Client: The target is methylated-DNA--[protein]-cysteine S-methyltransferase from unclassified Nitrospirota.

Target sequence: MSIVVKTDWGWIGVRATDRGIARVVLPCRRRADALSEIAPARSPSPSGRGEGEGVAVRLEKRAISLLADYFRTGRMDWNLPLDLGGATDFEKVVWQAARGIPPGSVVTYGEMARRIGKPGAARAVGRALGRNPVPVAVPCHRIVGANGRLTGFSAPGGVELKARLIFHERAYGRE

Starting minibinder: MEDEERKARLRAEFYLNMYRFVMVEDEFERAKDEKEKRRILRKARKYYRRVRKLAKNLDDTDEAVKRFRKLIKKLRKEMR

Predicted structure:
């Protein structure tokens, strides 16, 4: 089962497995849109049995609380496990490097490529960031184009949301 | 009820100007002298004026504008 809650920015959602948070949905105007974005984990467990369902629900509750606080304050101390099953090794490397960018700071796609030891791979970095299933927890919005140009953001809301997230962190999260 | 497409465009422009301030703030941190800092602060104030104008046509932006004003006051204080 997944959790969707309303914030001042709109409806957010999370989905977890017994291994960690697998999906984060950024604010949507309508609850139905947030639910649609969480698929395919919309099917609840038929029996409600098993420790995995209990673990996943507890992780989802903790994650949604952290995210709700983030949208209120711009601060995030993500200490929950992530379940990035199905991701390529390259995607995992890119996403892990992105977690090292502090709130309110930005780096370019080229700098990210350099940080992961693959200079010249900026386009591939951008593709990997576009496939990020757990935005905010993996802060893909903190990677921008040359000279600070905002490009590509596959979440609903597009580059507007990317801009909003960065400013939110600058206004609050650099305390 | 207002045109959703128009509001979406205005909100996008609002947050893009907010983001441009983030870039200007980074520029201010790198500035070498008071003349350069003063030039950068004028740019920041330009973005703030744009944000205030856009906010008149948007609901739910007052807190963000207040925070932007606080950030500009902080930069003004750091001039010396």
């Amino acid at each position: 089962m997944s959790i969707v809650v309303k914030t001042d920015w709109g409806w957010i959602g999370v989905r977890a497995t017994d291994r960690g948070i697998a999906r984060v949905v950024l604010p949507c105007r309508r609850r139905a849109d947030a639910l649609s974005e969480i698929a395919p984990a919309r099917s609840p467990s038929p029996s409600g049995r098993g420790e995995g369902e209990g673990v996943a629900v507890r992780l989802e509750k903790r994650a949604i609380s952290l995210l709700a606080d983030y949208f209120r304050t711009g601060r995030m101390d993500w200490n929950l496990p992530l379940d990035l099953g199905g991701a390529t090794d390259f995607e995992k490397v890119v996403w892990q490097a992105a977690r090292g960018i502090p709130p309110g700071s930005v780096v370019t796609y080229g700098e990210m490529a350099r940080r992961i030891g693959k200079p010249g791979a900026a386009r591939a970095v951008g593709r990997a960031l576009g496939r990020n299933p757990v935005p905010v927890a993996v802060p893909c919005h903190r990677i921008v184009g040359a000279n600070g140009r905002l490009t590509g953001f596959s979440a609903p809301g597009g580059v507007e949301l990317k801009a909003r997230l960065i400013f939110h962190e600058r206004a609050y999260g650099r305390e | 009820m207002e045109d959703e497409e128009r509001k979406a465009r205005l909100r996008a422009e609002f947050y893009l100007n907010m983001y441009r301030f983030v870039m200007v703030e980074d520029e201010f941190e790198r500035a070498k002298d008071e003349k350069e800092k003063r030039r950068i602060l004028r740019k920041a104030r330009k973005y703030y004026r744009r944000v205030r104008k856009l906010a008149k046509n948007l609901d739910d932006t007052d807190e963000a504008v207040k925070r932007f004003r606080k950030l500009i006051k902080k930069l003004r204080k750091e001039m010396r």

Consultant: All structures and effects on binding here are computed predictions, plausible guesses rather than measurements.

Client: In the binder's first helix, isoleucine in place of Leu16 and leucine in place of Val22. Leu16 grazes target Leu150 and Ala163; Val22 rests on target Ile166, Phe167 and Arg170. Does this candidate attach better?

Consultant: No, it is predicted to attach less well, so the starting design stays. Ile16 reaches target Val159 and Leu22 keeps the same partners, but binder Glu25 stops leaning on Arg170. The larger leucine may crowd its neighbor.

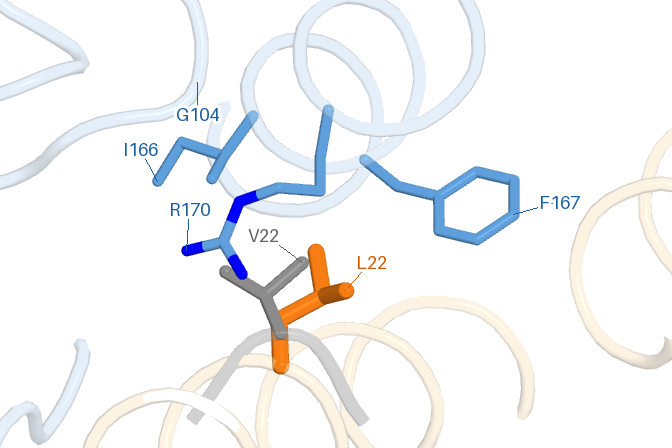
Leucine in place of Val22 near target Ile166, Phe167 and Arg170, with old side chains gray, new ones orange and target residues blue. Only one of the repeated predictions is pictured each time, with dashes for its possible hydrogen bonds; the discussion ignores those that don't recur across predictions.

Client: Threonine in place of Glu2, leucine in place of Asp26, methionine in place of Leu71. Glu2 has no steady contact, Asp26 salt-bridges target Arg170, and Leu71, in the third helix, touches target Phe167 and Ala171. What happens to affinity?

Consultant: Predicted affinity rises, making this the best design so far. Leu26 and Met71 both lie against Arg170, while binder Glu29 takes over the salt bridge. Covering the arginine's hydrocarbon stem while pairing its charge probably helps.

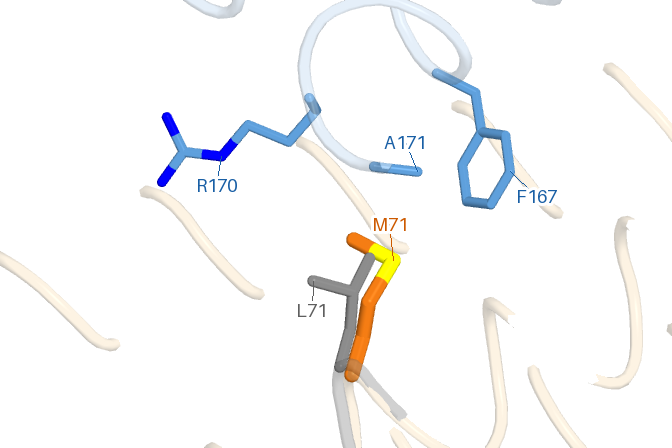
Methionine in place of Leu71, with target Phe167, Arg170 and Ala171.

Client: Lysine in place of Ala12, histidine in place of Phe21, lysine in place of Leu26, glutamine in place of Glu63. Ala12 touches target Glu160, Leu26 covers Arg170, Glu63 brushes Tyr172, and Phe21 lacks a partner. Does binding improve?

Consultant: No, modelled binding is far worse. Lys12 still meets Glu160, and His21 and Gln63 make no steady contact. Lys26 leaves Arg170 for target Val106, perhaps repelled by the like charge.

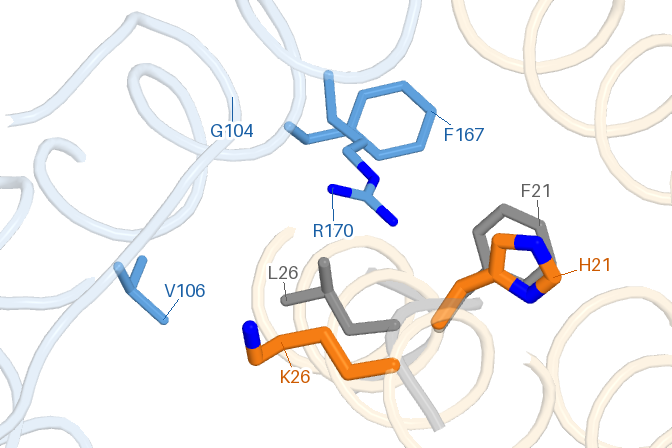
Lysine in place of Leu26 and histidine in place of Phe21, with target Val106, Phe167 and Arg170.

Client: Serine in place of Ala12, phenylalanine in place of both Tyr15 and Tyr19, valine in place of Leu26. Ala12 meets target Glu160 and Leu26 meets Arg170. Tyr15 hydrogen-bonds to target Arg164; Tyr19 bonds to Gly148's backbone amid Leu150, Ala163 and Ile166. Will this bind worse?

Consultant: Yes, far worse by prediction. Both rings stay in contact, but without hydroxyls their hydrogen bonds vanish, a likely cost. Ser12 and Val26 only skim their partners, which may contribute.

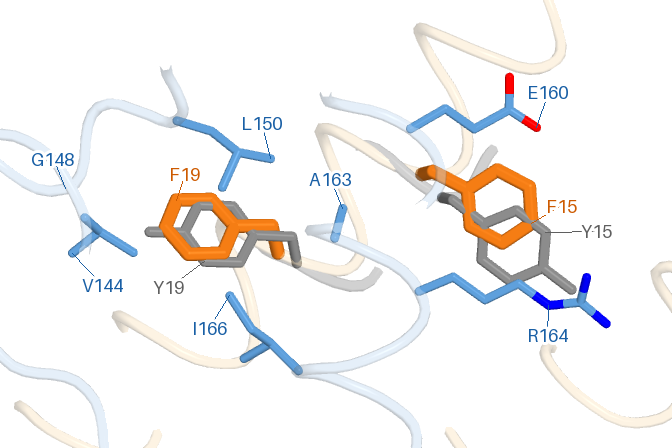
Phenylalanine in place of Tyr19 and Tyr15, with target Gly148, Leu150 and Arg164.

Client: Asparagine in place of Tyr19, the Gly148 partner, and phenylalanine in place of Met23, which touches target Val106. Does the candidate gain or lose affinity?

Consultant: It loses a great deal of predicted affinity, and its placement is too uncertain to read contacts. Small, polar asparagine presumably cannot fill the ring's hydrophobic seat, though Phe23 could also interfere.

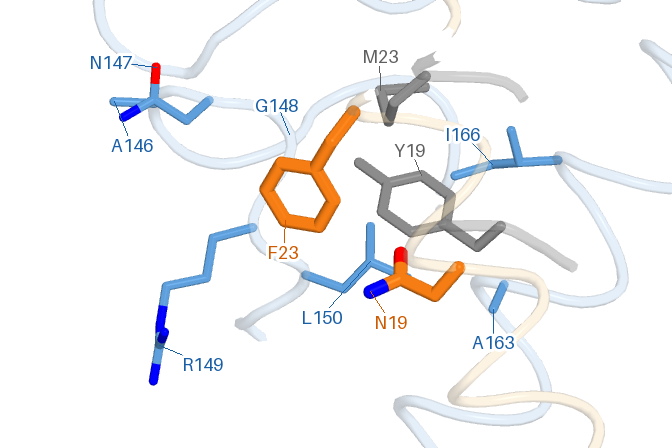
Asparagine in place of Tyr19 and phenylalanine in place of Met23, with target Gly148, Leu150 and Ile166.

Client: Threonine in place of Val22, isoleucine in place of Ala64, glycine in place of Met71. Val22 and Met71 contact target Phe167 and Arg170; Ala64 grazes Phe167 and Tyr172. Harmful or helpful?

Consultant: Very harmful, the predictions suggest. Ile64 gains a hold on Phe167, but Thr22 shifts off it, Gly71 loses contact, and binder Tyr15 loses its hydrogen bond. Hydrophobic cover probably suffers, and glycine may loosen the helix.

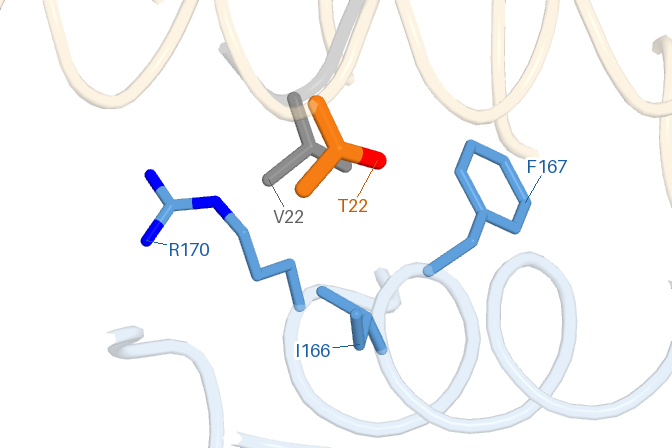
Threonine in place of Val22, with target Ile166, Phe167 and Arg170.

Client: Leucine in place of Tyr15, which bonds to target Arg164, and alanine in place of Leu16, which brushes Leu150, Val159 and Ala163. Does it attach better?

Consultant: No, it is expected to attach far less well, and no reliable arrangement emerges. Losing the tyrosine's ring and hydroxyl is a plausible cause, inseparable here from shrinking Leu16.

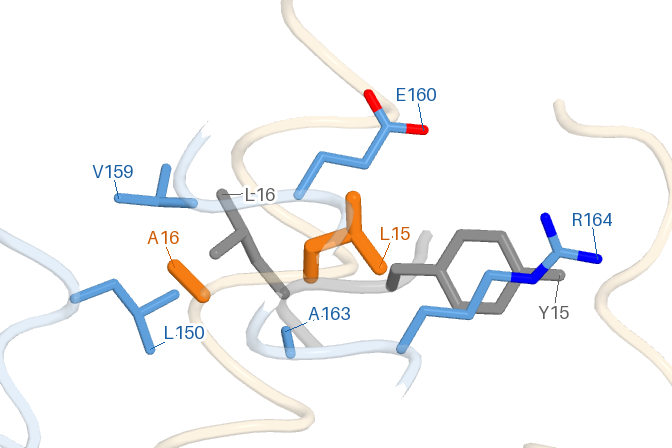
Leucine in place of Tyr15 and alanine in place of Leu16, with target Val159, Ala163 and Arg164.

Client: What do lysine in place of Ala12, against target Glu160, and leucine in place of Met18, against target Phe167, do to affinity?

Consultant: They raise computed affinity, giving the best design so far. The partners are unchanged, so contacts don't explain it. Lysine may complement the glutamate's charge, which would suggest its earlier companions caused that candidate's loss.

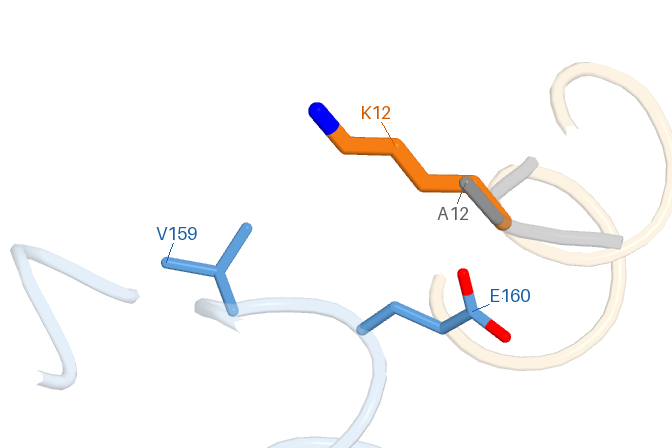
Lysine in place of Ala12, with target Val159 and Glu160.

Client: Aspartate in place of Glu25, alanine in place of both Arg30 and Phe68, arginine in place of Lys66. Glu25 salt-bridges target Arg170, Phe68 skims Phe167, and the others lack partners. Does binding improve?

Consultant: Yes, in the prediction, and this becomes the best design so far. Asp25 pairs with both Arg170 and Arg174, replacing binder Glu29 at the latter. Ala68 settles against Phe167, and binder Arg67 bonds to target His168 and Thr73's backbone. Shorter side chains may allow a closer fit.

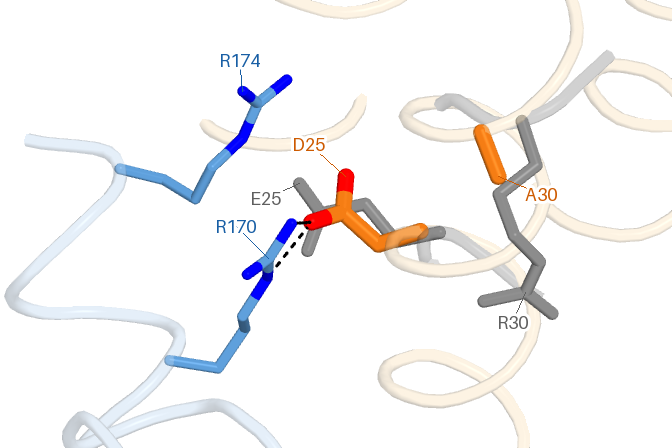
Aspartate in place of Glu25 and alanine in place of Arg30, with target Arg170 and Arg174.

Client: Tyrosine in place of Arg11, histidine in place of Leu16, glutamine in place of Tyr19, arginine in place of Lys74. Arg11 grazes target Glu160, Leu16 borders Tyr19's site by target Leu150, and Lys74 bonds to Arg174's backbone. Will this bind worse?

Consultant: Yes, modelled binding falls sharply. Tyr11 and His16 lack partners, Gln19 retains only Leu150, and Arg74 puts positive charge beside target Arg174. Lost packing and repulsion probably both matter.

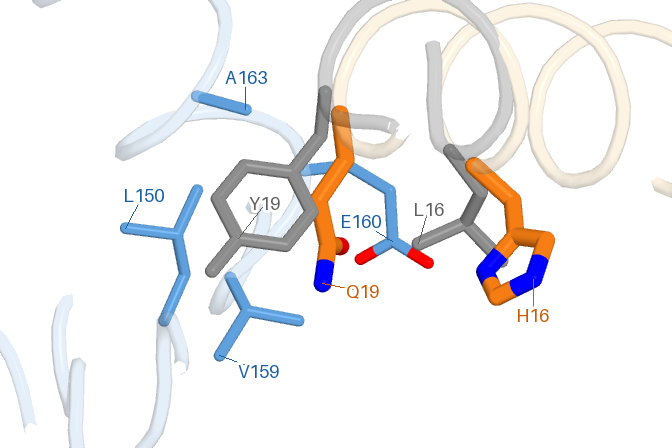
Glutamine in place of Tyr19 and histidine in place of Leu16 near target Leu150 and Ala163, with the old binder overlaid on the new pose.

Client: Serine in place of Arg11, which skims target Glu160, and valine in place of Glu78, which salt-bridges target Arg174. Is affinity gained or lost?

Consultant: Neither; predicted affinity holds, and the edits are not kept. Ser11 hydrogen-bonds to Glu160 while Val78 loses contact. The effects may cancel, or both may be minor.

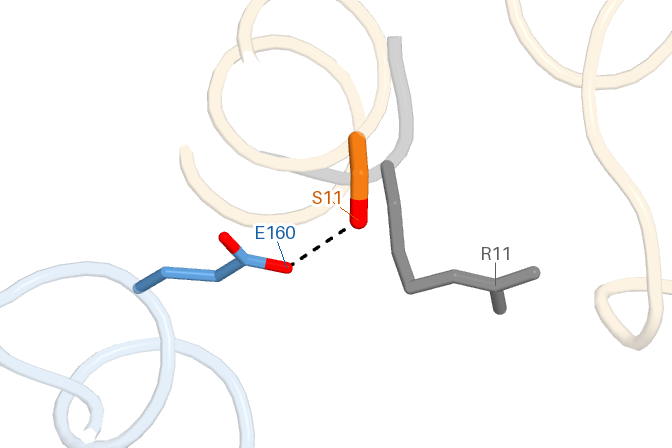
Serine in place of Arg11, with target Glu160.

Client: Glutamate in place of Lys12, leucine in place of Tyr19, asparagine in place of Glu78. The old residues engage target Glu160, the Gly148 site and Arg174, respectively. Harmful or helpful?

Consultant: Apparently harmful, as modelled. Glu12 leaves Glu160, perhaps through repulsion. Leu19 keeps Leu150 and Ile166 but cannot make the hydroxyl's bond. Asn78 and binder Asp25 both lose Arg174, so several causes are plausible.

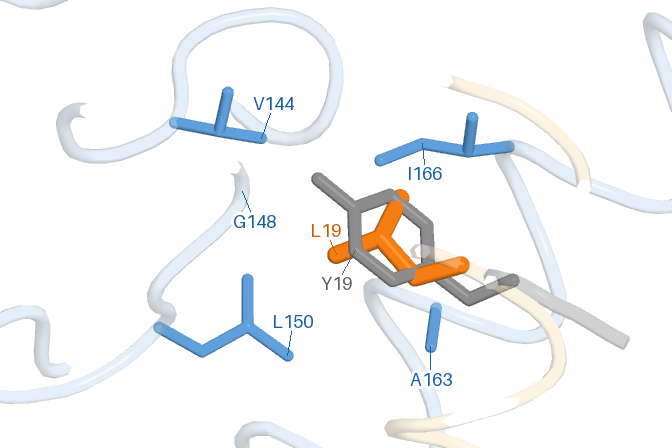
Leucine in place of Tyr19, with target Gly148, Leu150 and Ile166.

Client: Tyrosine in place of Arg11, isoleucine in place of Leu18, methionine in place of Phe21. Arg11 brushes target Glu160; Leu18 rests on Phe167, which Phe21 grazes. Does it attach better?

Consultant: No, predicted attachment is much weaker. Tyr11 and Ile18 keep those partners, Met21 has none, and binder Arg67 loses Thr73. These small shifts don't explain so large a drop.

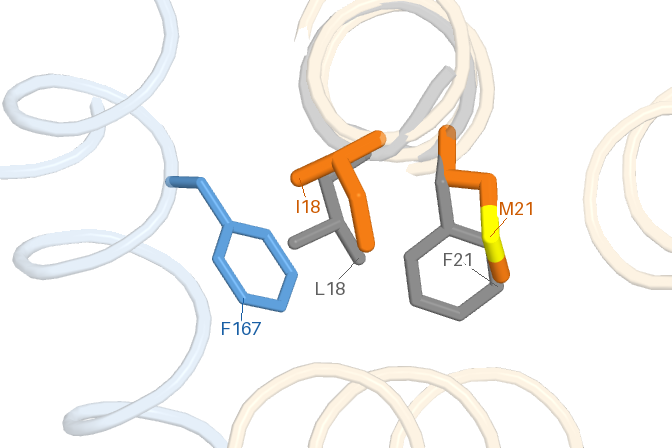
Isoleucine in place of Leu18 and methionine in place of Phe21, with target Phe167.

Client: Valine in place of Ala8, tyrosine in place of Leu16, valine in place of Leu18. Ala8 skims target Glu160, Leu16 skims Leu150, Val159 and Ala163, and Leu18 meets Phe167. What happens to affinity?

Consultant: Computed affinity drops. Val8 and Tyr16 lose contact, and binder Lys12 leaves Glu160. Val18 still touches Phe167, but like isoleucine it branches near the backbone, which may suit this helix poorly.

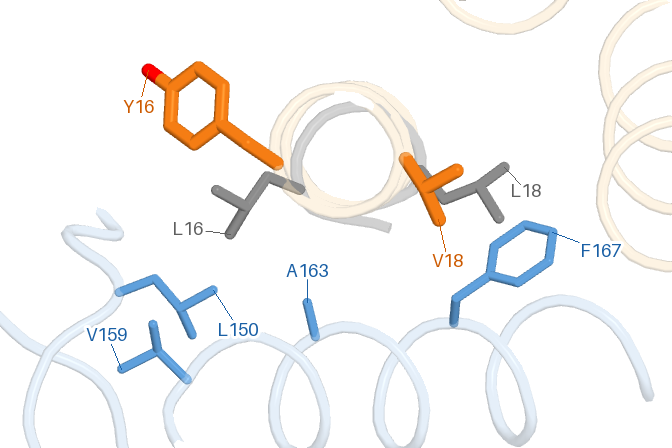
Valine in place of Leu18 and tyrosine in place of Leu16, with target Leu150, Ala163 and Phe167.

Client: Alanine in place of Leu18, against target Phe167, and tyrosine in place of Glu29, which salt-bridges target Arg170. Does binding improve?

Consultant: No, the prediction is roughly neutral, so nothing carries forward. Ala18 still reaches Phe167, suggesting bulk is unnecessary there. Tyr29 only brushes Arg170, but binder Asp25 may supply enough countercharge.

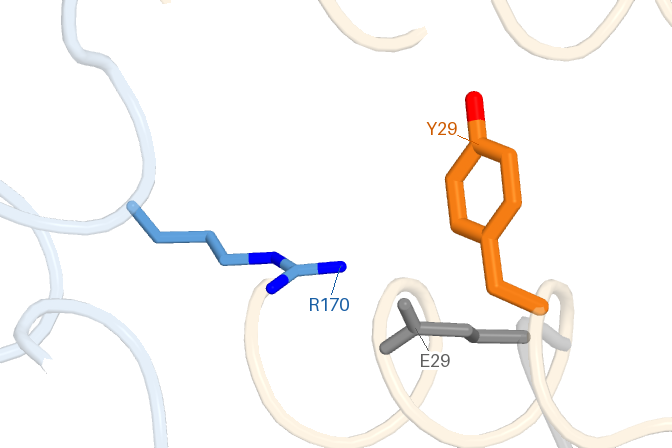
Tyrosine in place of Glu29, with target Arg170.

Client: Threonine in place of Tyr15, which bonds to target Arg164, and glutamine in place of Asp25, which pairs with Arg170 and Arg174. Will this bind worse?

Consultant: Yes, it is expected to be far worse. Thr15 touches Glu160, Ala163 and Arg164 without the hydrogen bond, and neutral Gln25 bonds to Arg170 without either salt bridge. Either loss could be responsible.

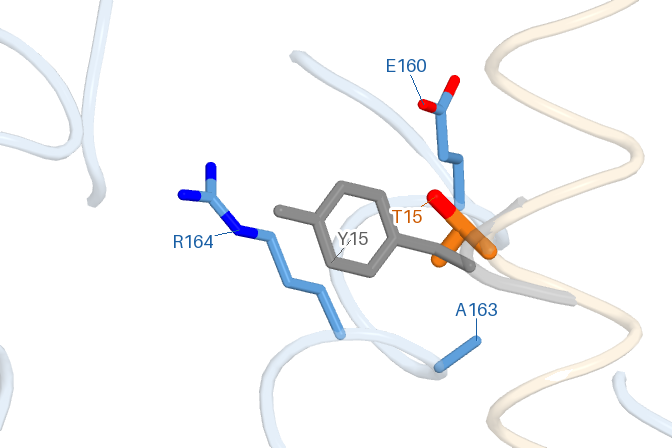
Threonine in place of Tyr15, with target Glu160, Ala163 and Arg164.

Client: Alanine in place of Leu18, phenylalanine in place of Leu41, lysine in place of Arg42, glutamine in place of Arg67. Leu18 meets target Phe167, and the second-helix pair lack partners. Arg67 bonds to target Thr73, His168 and Glu175 while lying on Phe167 and Ala171. Is affinity gained or lost?

Consultant: Neither; modelled affinity is conserved, and the edits are left out. Ala18 keeps Phe167. Gln67 preserves the packing and hydrogen-bonds to target Tyr172, suggesting that arginine's polar network is replaceable.

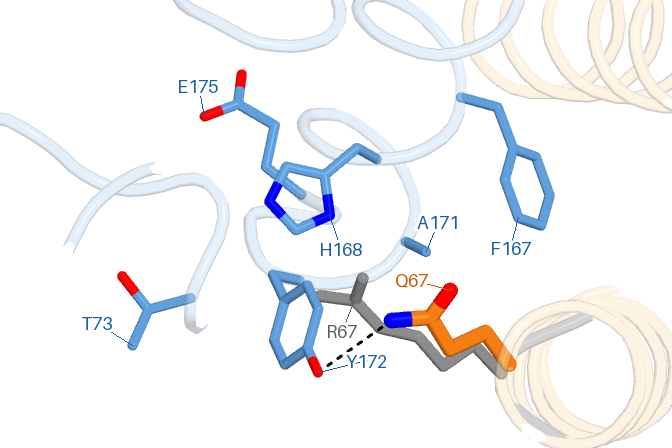
Glutamine in place of Arg67, with target Thr73, Phe167, His168, Tyr172 and Glu175.

Client: Which design is best overall?

Consultant: The candidate that introduced Asp25, Ala30, Arg66 and Ala68, carrying Thr2, Lys12, Leu18, Leu26 and Met71 forward. It is predicted to bind far better than the start, with a confidently modelled interface.

Final sequence: MTDEERKARLRKEFYLNLYRFVMVDLEFEAAKDEKEKRRILRKARKYYRRVRKLAKNLDDTDEAVRRARKMIKKLRKEMR

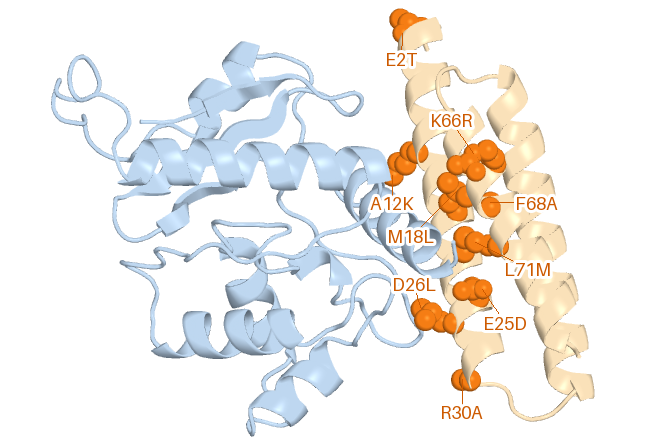
The final complex, target pale blue and binder pale orange, with side chains differing from the start as orange spheres.

Client: What does this target want from a binder?

Consultant: Edits always came together, so individual roles are inferences. The predictions favor tyrosines at binder positions 15 and 19, with hydroxyls reaching target Arg164 and Gly148's backbone; every candidate replacing either fares worse. They favor hydrophobic Val22, Leu26 and Met71 along target Phe167, Arg170 and Ala171, a small residue at 68, aspartate at 25 between the target's Arg170 and Arg174, and lysine at 12 beside Glu160. Position 18 tolerates leucine or alanine, and 67 arginine or glutamine. They disfavor like charges facing Glu160 or Arg170, isoleucine or valine at 18, replacing Leu16, and stripping hydrophobic cover from Phe167.